The starting design is an antibody Fv set against a helical face of the galactitol-specific IIB component of a gammaproteobacterial phosphotransferase system.

Target: MKIMAVCGHGIGSSFMMEMNIKKALAKIGVDAEVGHTDLASVTPTDADVFVMAKDIAGSCTIDPDKIIVVKNIISVGEFEEKLTAYFNRA

Starting design: VH: EVQLVESGGGLVQPGGSLRLSCAASGFTFSDESIHWVRQAPGKGLEWVASIYLLVSRTYYADSVKGRFTISADTSKNTAYLQMNSLRAEDTAVYYCARVNLDVDYLGLFSFDYWGQGTLVTVSS VL: DIQMTQSPSSLSASVGDRVTITCRASQSIGNELAWYQQKPGKAPKLLIYSASTLQSGVPSRFSGSRSGTDFTLTISSLQPEDFATYYCQQFYFGSITFTFGQGTKVEIK

The two are predicted to dock like this:
């Protein structure tokens, strides 16, 4: 399983996204490889799941079923909630 | 309980090298971060370097880039600050500290636990 | 690079006084400011994080607030154990860096 953070401009975005995804995965007990990229570079084959901020998601052409949208990239709790909901889809 | 203990301080000549250690206990070392903050005699606090183990990233103040290297050994729960090309202005008490990485909010980035400090004196 | 301008550099006060210390950031990225207390020969102690949240075990006479890039630490009724030097610290997400104010020494009048 590979999860890709699709980051906006700015160095701190990739740090925050990757930290929060990894913290959330550890809390929910999911093993996954975590990487990061930007919207200009991302392709549908880069990962199984793509995590991105709301403003980026509106410009993204990746299958919406593979996208997790977060509002607040500094909230570990939001990443935990959204990743839990995604992995519990029946 | 969280505990941080610095060691390795001492007297060194300009241009010399010194390695500081920060032994950590009471928390899961591989999930956290270790930071070095220094204080010159009679002066204020200055952040020096950080290591974030979860994402394997390091960051440095401009004043030390290229001269100092922060690293860690998770098997020993210990972080290190390798200081090369030392200058008189590097004379300070060096503290290691932990960022308050609350599970619910990563963006706090405040130092909630500090060691006692170790003195580095750079003098001819 | 974020610069913190802390004021005043020192003040004299009596027990029971209301004390206010200010930090101004050269730019703002939200509430990422902390306040520390340091006594001579000791490591700093975290008082307030996220601009206004009290650290566990810190007395309620300490409070923090923000107005734009101006941040304030208030001690509502100064106690003998509060004579110390106080530092603000900001975190800048853009470069993952930390900056401290120059400190405010609070002395007995």

Binder residues are labelled heavy or light, and numbering runs sequentially along each chain. Target F15 is surrounded by heavy Y52, V55, R57 and Y59 in CDR-H2, heavy F109 in CDR-H3 and light I96 in CDR-L3. Beside this largely nonpolar cluster, salt bridges join heavy R57 to target E18 and heavy D104 to target K27. All structures and binding effects here are computed estimates that only experiments could confirm.

Problem: Heavy Y52 rests against target F15, and heavy D104 pairs with target K27. What does heavy Y52L/D104T do?

Solution: The variant ranks far worse and cannot be placed reliably on the target. It gives up both an aromatic ring and a charge, and either loss could be responsible. The starting design remains the current lead.

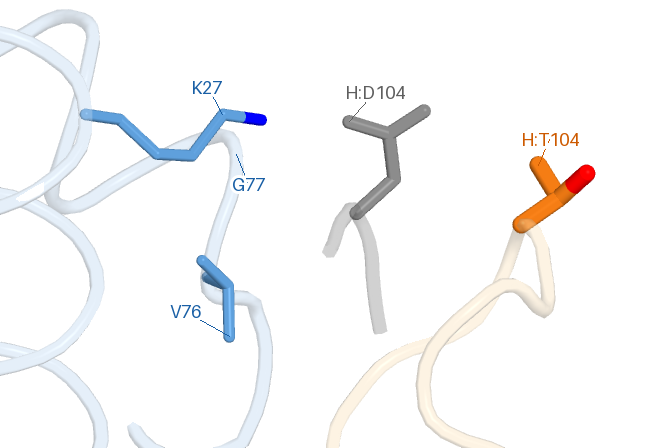
Heavy D104T is laid onto the earlier design's pose, with the old side chain gray, the new one orange and target K27, V76 and G77 blue. The close-ups each come from a single predicted structure, whose polar contacts are dashed; the text goes by what most predictions agree on, which may be fewer bonds.

Problem: Light F93, in CDR-L3, touches target M16 and I74. How does light F93L fare?

Solution: It is predicted to bind more tightly and becomes the current lead. Leucine keeps target M16 and trades I74 for G12, while heavy L106 loses contact with target V76. The smaller hydrophobic side chain may fit more easily against the backbone at that glycine.

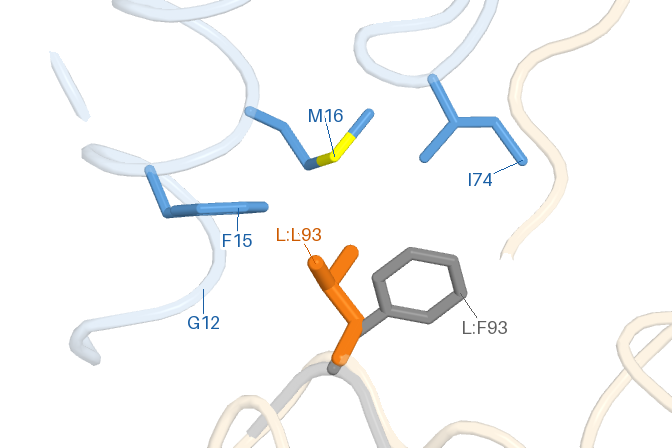
Light F93L is shown with target G12, F15, M16 and I74.

Problem: Heavy V55 sits against target F15, E18 and M19, while light G94 grazes target I11 and G12. What follows from heavy V55S with light G94E?

Solution: A far weaker binder is expected, and its placement is uncertain. Serine may cover the nonpolar patch poorly, or glutamate may crowd a spot where the loop had no side chain.

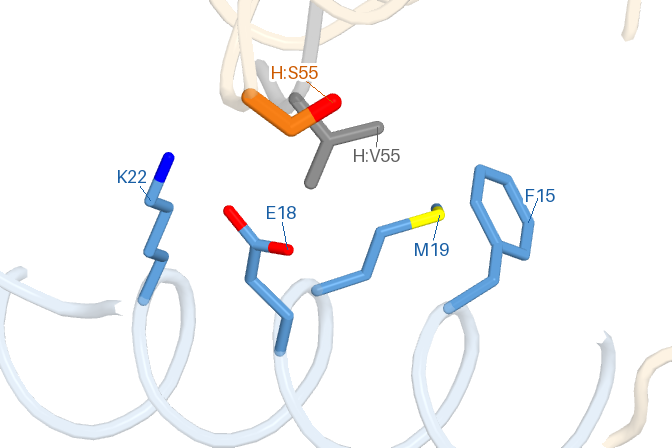
Heavy V55S appears beside target F15, E18, M19 and K22.

Problem: Heavy R57 hydrogen-bonds to target S14, pairs with E18 and, like heavy Y59, touches target F15. What happens with heavy R57H/Y59F?

Solution: The modelled interaction gets weaker. Histidine keeps only target F15, while phenylalanine touches target I11 and F15. Elsewhere, light I96 gains target G12, but heavy F109 loses target F15 and heavy D104 loses a backbone hydrogen bond to target G77. A likely cost is that the short, mostly neutral histidine cannot replace arginine's polar contacts.

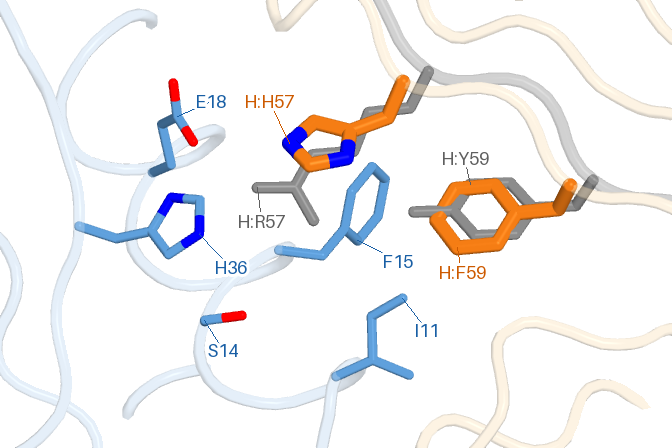
Heavy R57H/Y59F is shown with target I11, S14, F15, E18 and H36.

Problem: Heavy R57 engages target S14, F15 and E18, and light I96 now lies against target I11 and F15. How does heavy R57V with light I96Q compare?

Solution: It is far inferior by the score, with no dependable binding arrangement. Valine cannot form the salt bridge, and glutamine brings a polar amide to a nonpolar surface, so both may contribute.

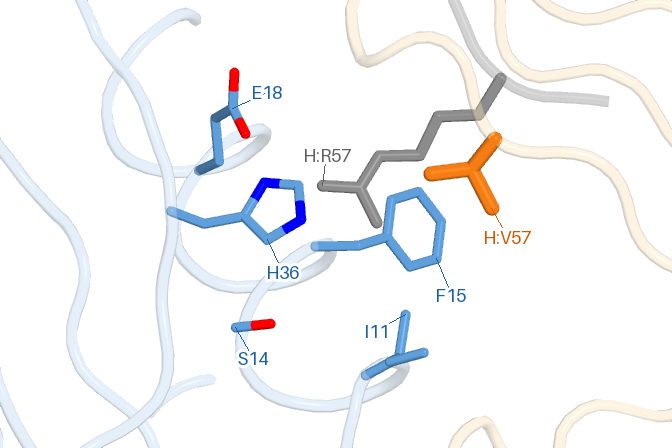
Heavy R57V is drawn near target I11, S14, F15, E18 and H36.

Problem: Heavy Y52 touches target F15, while heavy L106 in CDR-H3 has no consistent partner. What comes of heavy Y52W/L106D?

Solution: This variant ranks better, and both edits pass into the current lead. Tryptophan spans target F15 and M19, while aspartate finds no steady contact. Heavy V103 gains target K23 and K27, as heavy L54 and L101 lose their contacts with target K23 and heavy D104 loses its bond to target G77. The broader ring plausibly covers more nonpolar surface, though the two edits are not tested separately.

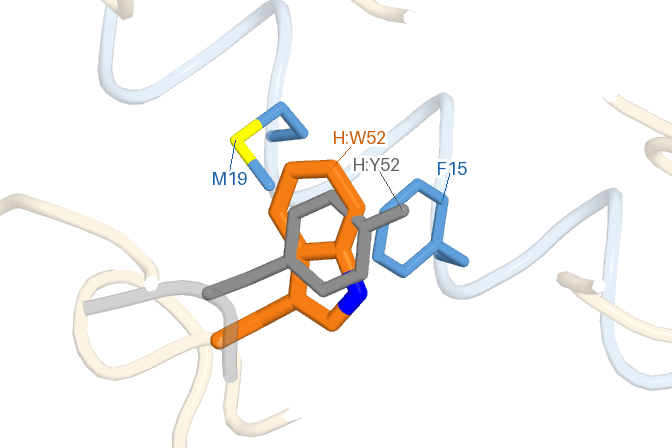
Heavy Y52W is shown with target F15 and M19.

Problem: Heavy L54 in CDR-H2 touches target M19 and K22, with a backbone hydrogen bond to the latter. Light L93 meets target G12 and M16. What does heavy L54E with light L93H do?

Solution: It is predicted to bind far more weakly, and no clear pose emerges. Although glutamate might seem to suit a nearby lysine, both edits put polar groups beside methionines, which probably favor leucine.

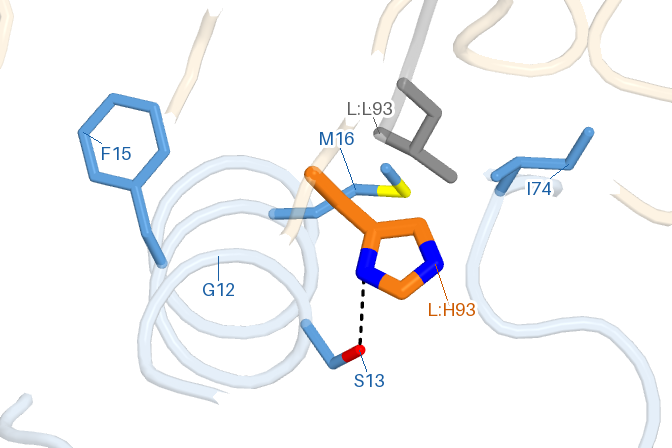
Light L93H appears with target G12, S13, F15, M16 and I74.

Problem: Heavy L54 lies along target M19 and K22, and heavy D104 pairs with target K27. How does heavy L54H/D104N fare?

Solution: The variant ranks far worse, and its contacts cannot be assigned with confidence. Histidine may fit leucine's place poorly, and asparagine keeps aspartate's shape but lacks the charge for a salt bridge.

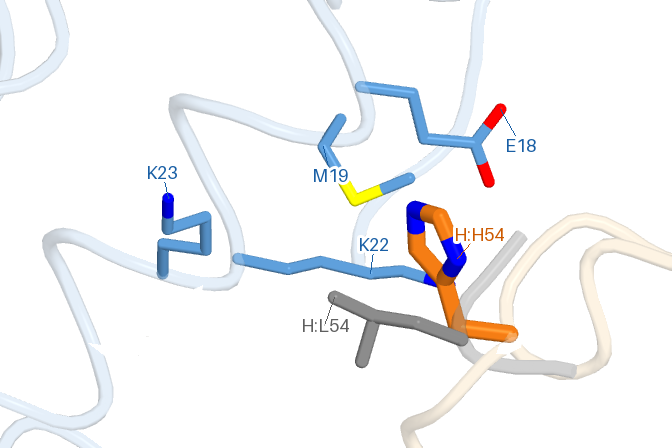
Heavy L54H is laid onto the earlier design's pose beside target E18, M19, K22 and K23.

Problem: Light L93 touches target G12 and M16, and light I96 touches target I11 and F15. What happens with light L93R/I96Q?

Solution: The modelled interaction gets much weaker, without a settled position on the target. Both of the light chain's main hydrophobic contacts turn polar, and burying such groups without partners is likely costly.

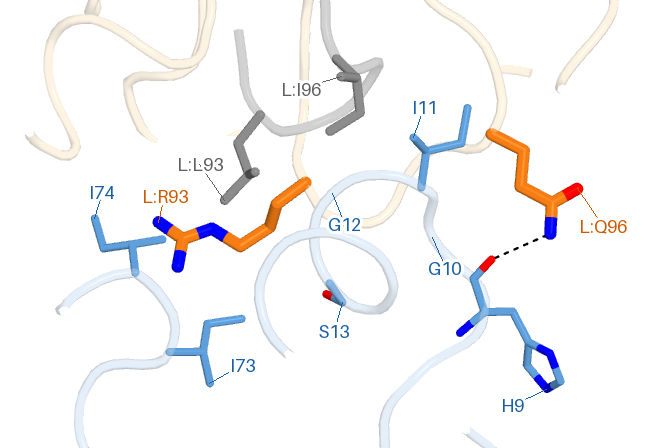
Light L93R/I96Q is shown with target H9, G10, I11, G12, S13, I73 and I74.

Problem: Heavy Y59 now rests on target I11 and F15, while heavy D102 in CDR-H3 only brushes target K23. What follows from heavy Y59W/D102V?

Solution: This is expected to be a much weaker binder, with an unresolved pose. Tryptophan may be too bulky here, or removing aspartate may cost an attraction to the lysine.

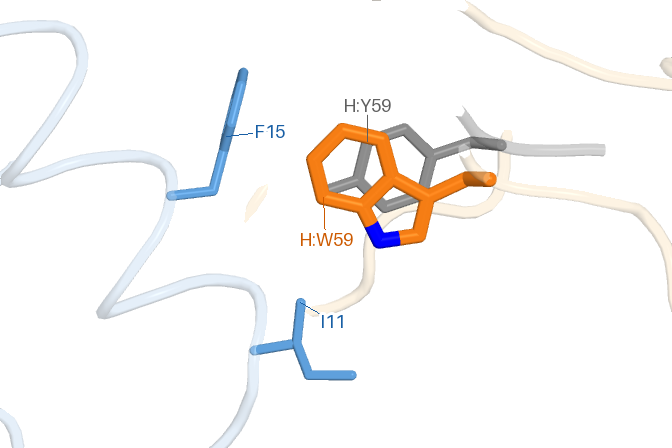
Heavy Y59W appears beside target I11 and F15.

Problem: Light I96 contacts target I11 and F15. What does light I96T do alone?

Solution: By the score it is far inferior. Threonine still reaches target F15 but loses I11. It branches like isoleucine yet is smaller and carries a hydroxyl, which suggests that this position needs nonpolar bulk.

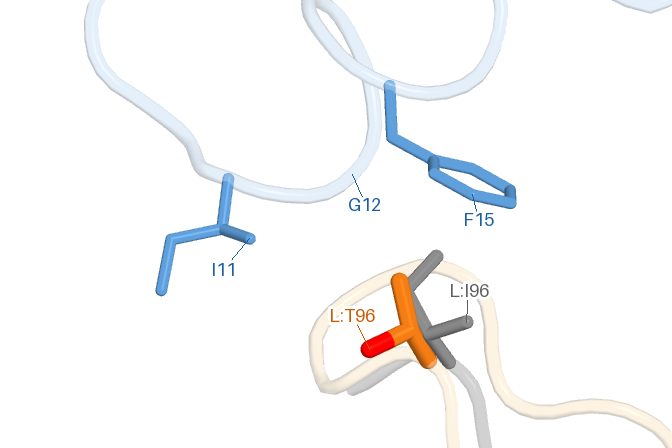
Light I96T is drawn with target I11, G12 and F15.

Problem: Heavy W52 covers target F15 and M19. How does heavy W52M compare?

Solution: Binding is predicted to be far weaker, and the Fv has no reliable placement. Methionine is also hydrophobic, so a flat, rigid ring appears to matter. That fits tyrosine holding a pose here while the variant carrying leucine does not.

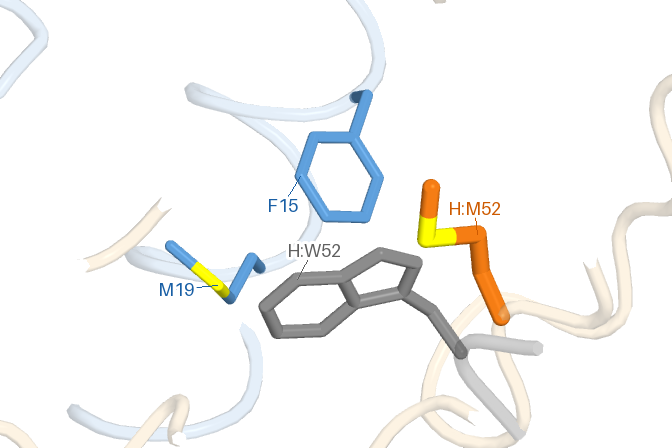
Heavy W52M is shown with target F15 and M19.

Problem: Heavy R57 now hydrogen-bonds to both the side chain and backbone of target S14 and pairs with E18. Heavy L108 in CDR-H3 skims target M16, M19 and K23. What comes of heavy R57T/L108F?

Solution: It ranks far worse, and the pose shifts. Threonine touches only target F15, and phenylalanine grazes target I74. Heavy L54 loses target M19 and heavy Y59 loses target I11 and F15, although heavy E32 gains a salt bridge to target K23 and light I96 reaches target G12. Arginine's polar bonds may help hold CDR-H2 in register.

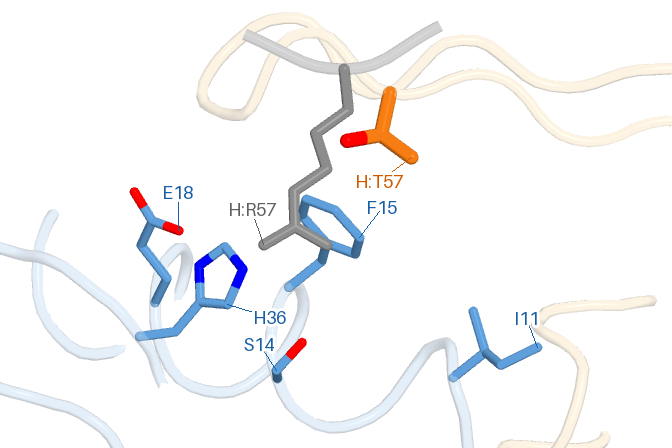
Heavy R57T appears with target I11, S14, F15, E18 and H36.

Problem: Heavy Y59 lies against target I11 and F15, and light S95 just reaches target I11. What does heavy Y59F with light S95Y do?

Solution: The modelled interaction is about unchanged, and the current lead stays. Both new residues keep the old contacts, while heavy L101 gains a backbone hydrogen bond to target K23 and heavy V103 meets target V76. The hydroxyl of heavy Y59 seems dispensable, which points to heavy R57H as the likelier cost in the earlier pairing.

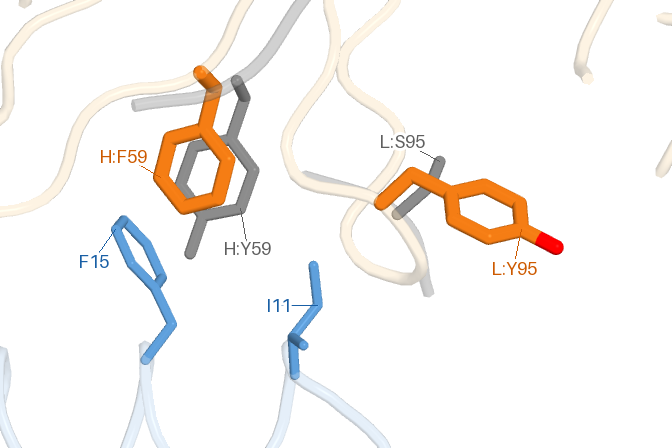
Heavy Y59F and light S95Y are shown with target I11 and F15.

Problem: Heavy L108 makes only glancing contact with target M16, M19 and K23, and light E32 in CDR-L1 has no regular target partner. How does heavy L108H with light E32N fare?

Solution: It is superior by the score and becomes the current lead. Neither new residue touches the target consistently. Heavy L54 and L101 regain target K23 and heavy D104 meets target V76, while heavy Y59 loses target I11 and heavy V103 loses target K23 and K27. The contacts do not clearly explain the gain, which may arise indirectly through loop shape or charge.

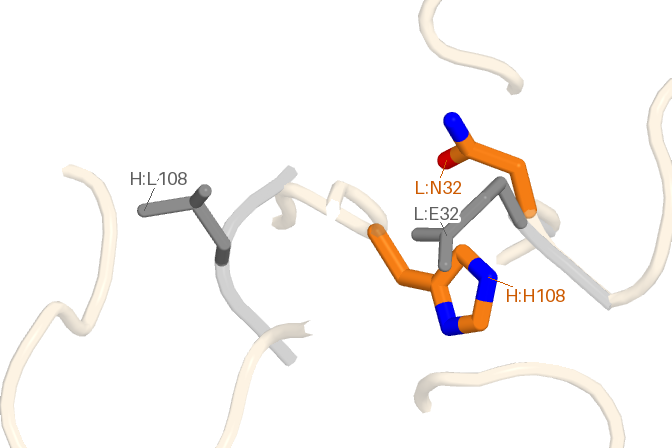
Heavy L108H and light E32N are shown with the earlier binder laid onto the variant's pose and no target residue near enough to draw.

Problem: Heavy V55 nestles among target F15, E18 and M19, and light F91 in CDR-L3 brushes target F15. What happens with heavy V55A and light F91M?

Solution: The variant is expected to be a far weaker binder, with no trustworthy pose. Trimming the valine and removing a ring may each loosen the enclosure around target F15.

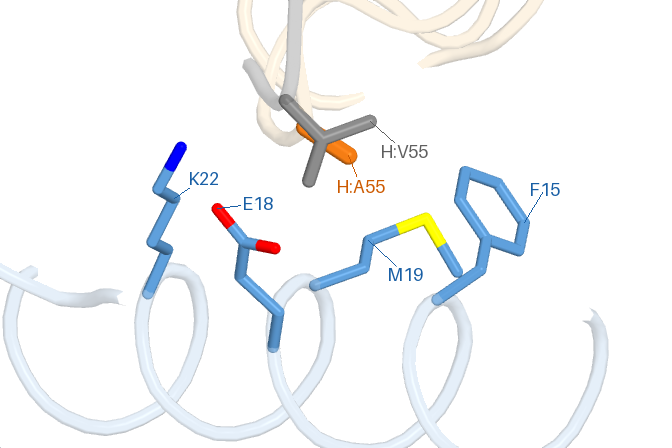
Heavy V55A is drawn beside target F15, E18, M19 and K22.

Problem: Heavy D106 now hydrogen-bonds to the backbone of target V76, and light L93 touches target G12 and M16. What follows from heavy D106T with light L93D?

Solution: It ranks far worse and cannot be positioned with confidence. A charge beside target M16 is probably unfavorable, in keeping with the other polar replacements of light L93, though each comes with a second edit. Here the bond to target V76 may also suffer.

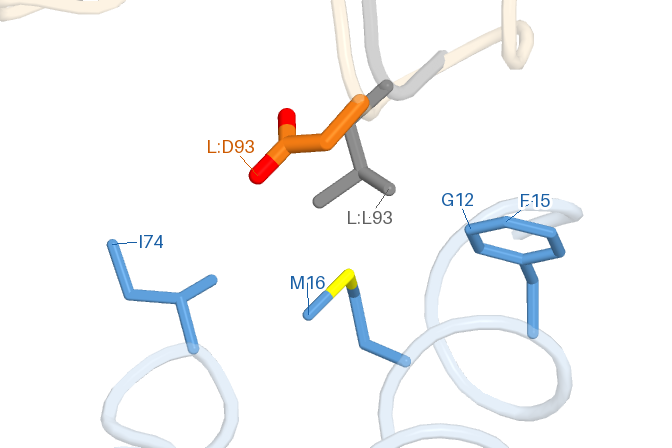
Light L93D is laid onto the earlier design's pose near target G12, F15, M16 and I74.

Problem: Heavy Y105 in CDR-H3 hydrogen-bonds to target N20 and leans on K23 and V76. What does heavy Y105H do?

Solution: It is predicted to bind more weakly. Histidine holds no steady contact and heavy L54 loses target K23, although heavy R57 gains a bond to the backbone of target S14. The smaller ring probably lacks tyrosine's reach.

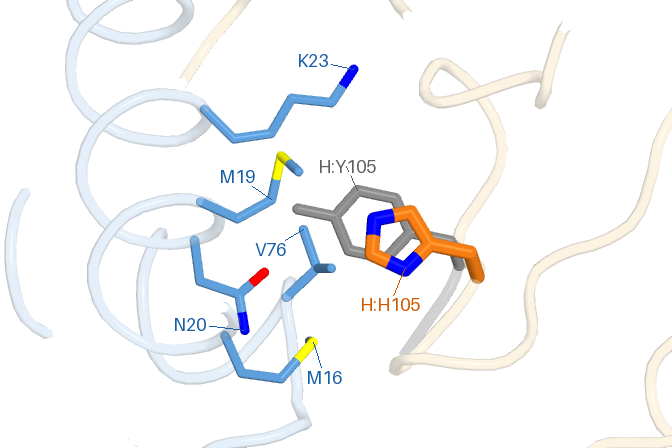
Heavy Y105H appears with target M16, M19, N20, K23 and V76.

The best design overall carries heavy Y52W/L106D/L108H and light E32N/F93L. It ranks far better than the start, and its interface is predicted with confidence.

Final design: VH: EVQLVESGGGLVQPGGSLRLSCAASGFTFSDESIHWVRQAPGKGLEWVASIWLLVSRTYYADSVKGRFTISADTSKNTAYLQMNSLRAEDTAVYYCARVNLDVDYDGHFSFDYWGQGTLVTVSS VL: DIQMTQSPSSLSASVGDRVTITCRASQSIGNNLAWYQQKPGKAPKLLIYSASTLQSGVPSRFSGSRSGTDFTLTISSLQPEDFATYYCQQFYLGSITFTFGQGTKVEIK

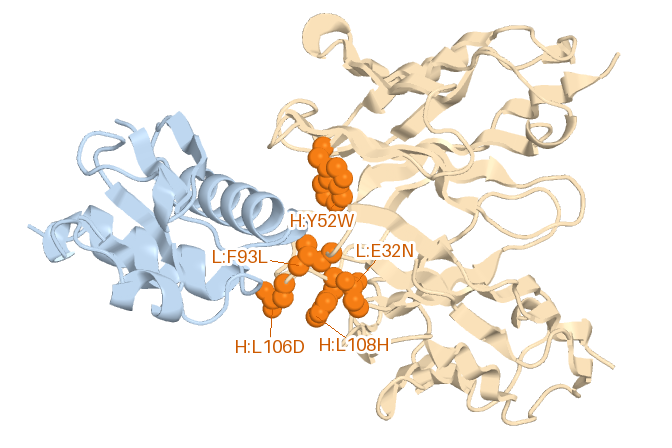
The whole final complex has the target in pale blue, the binder in pale orange and the side chains that differ from the start as orange spheres.

The predictions favor a close hydrophobic cover over target F15, M16 and M19. That means a broad aromatic ring at heavy 52, tyrosine or probably phenylalanine at heavy 59, and aliphatic side chains at heavy L54 and V55 and light L93 and I96. Heavy L101 and F109 complete the cover, though neither is varied.

Around this core, they favor polar groups that reach specific partners: heavy R57 for target S14 and E18, heavy Y105 for target N20, and perhaps heavy D106 for the backbone of target V76. They argue against putting polar or charged groups into the hydrophobic cover, removing the ring at heavy 52, or shortening heavy R57 or Y105. The evidence is most direct at heavy 52 and 105 and light 93 and 96, where single edits isolate an effect, and the other preferences are inferred from paired edits.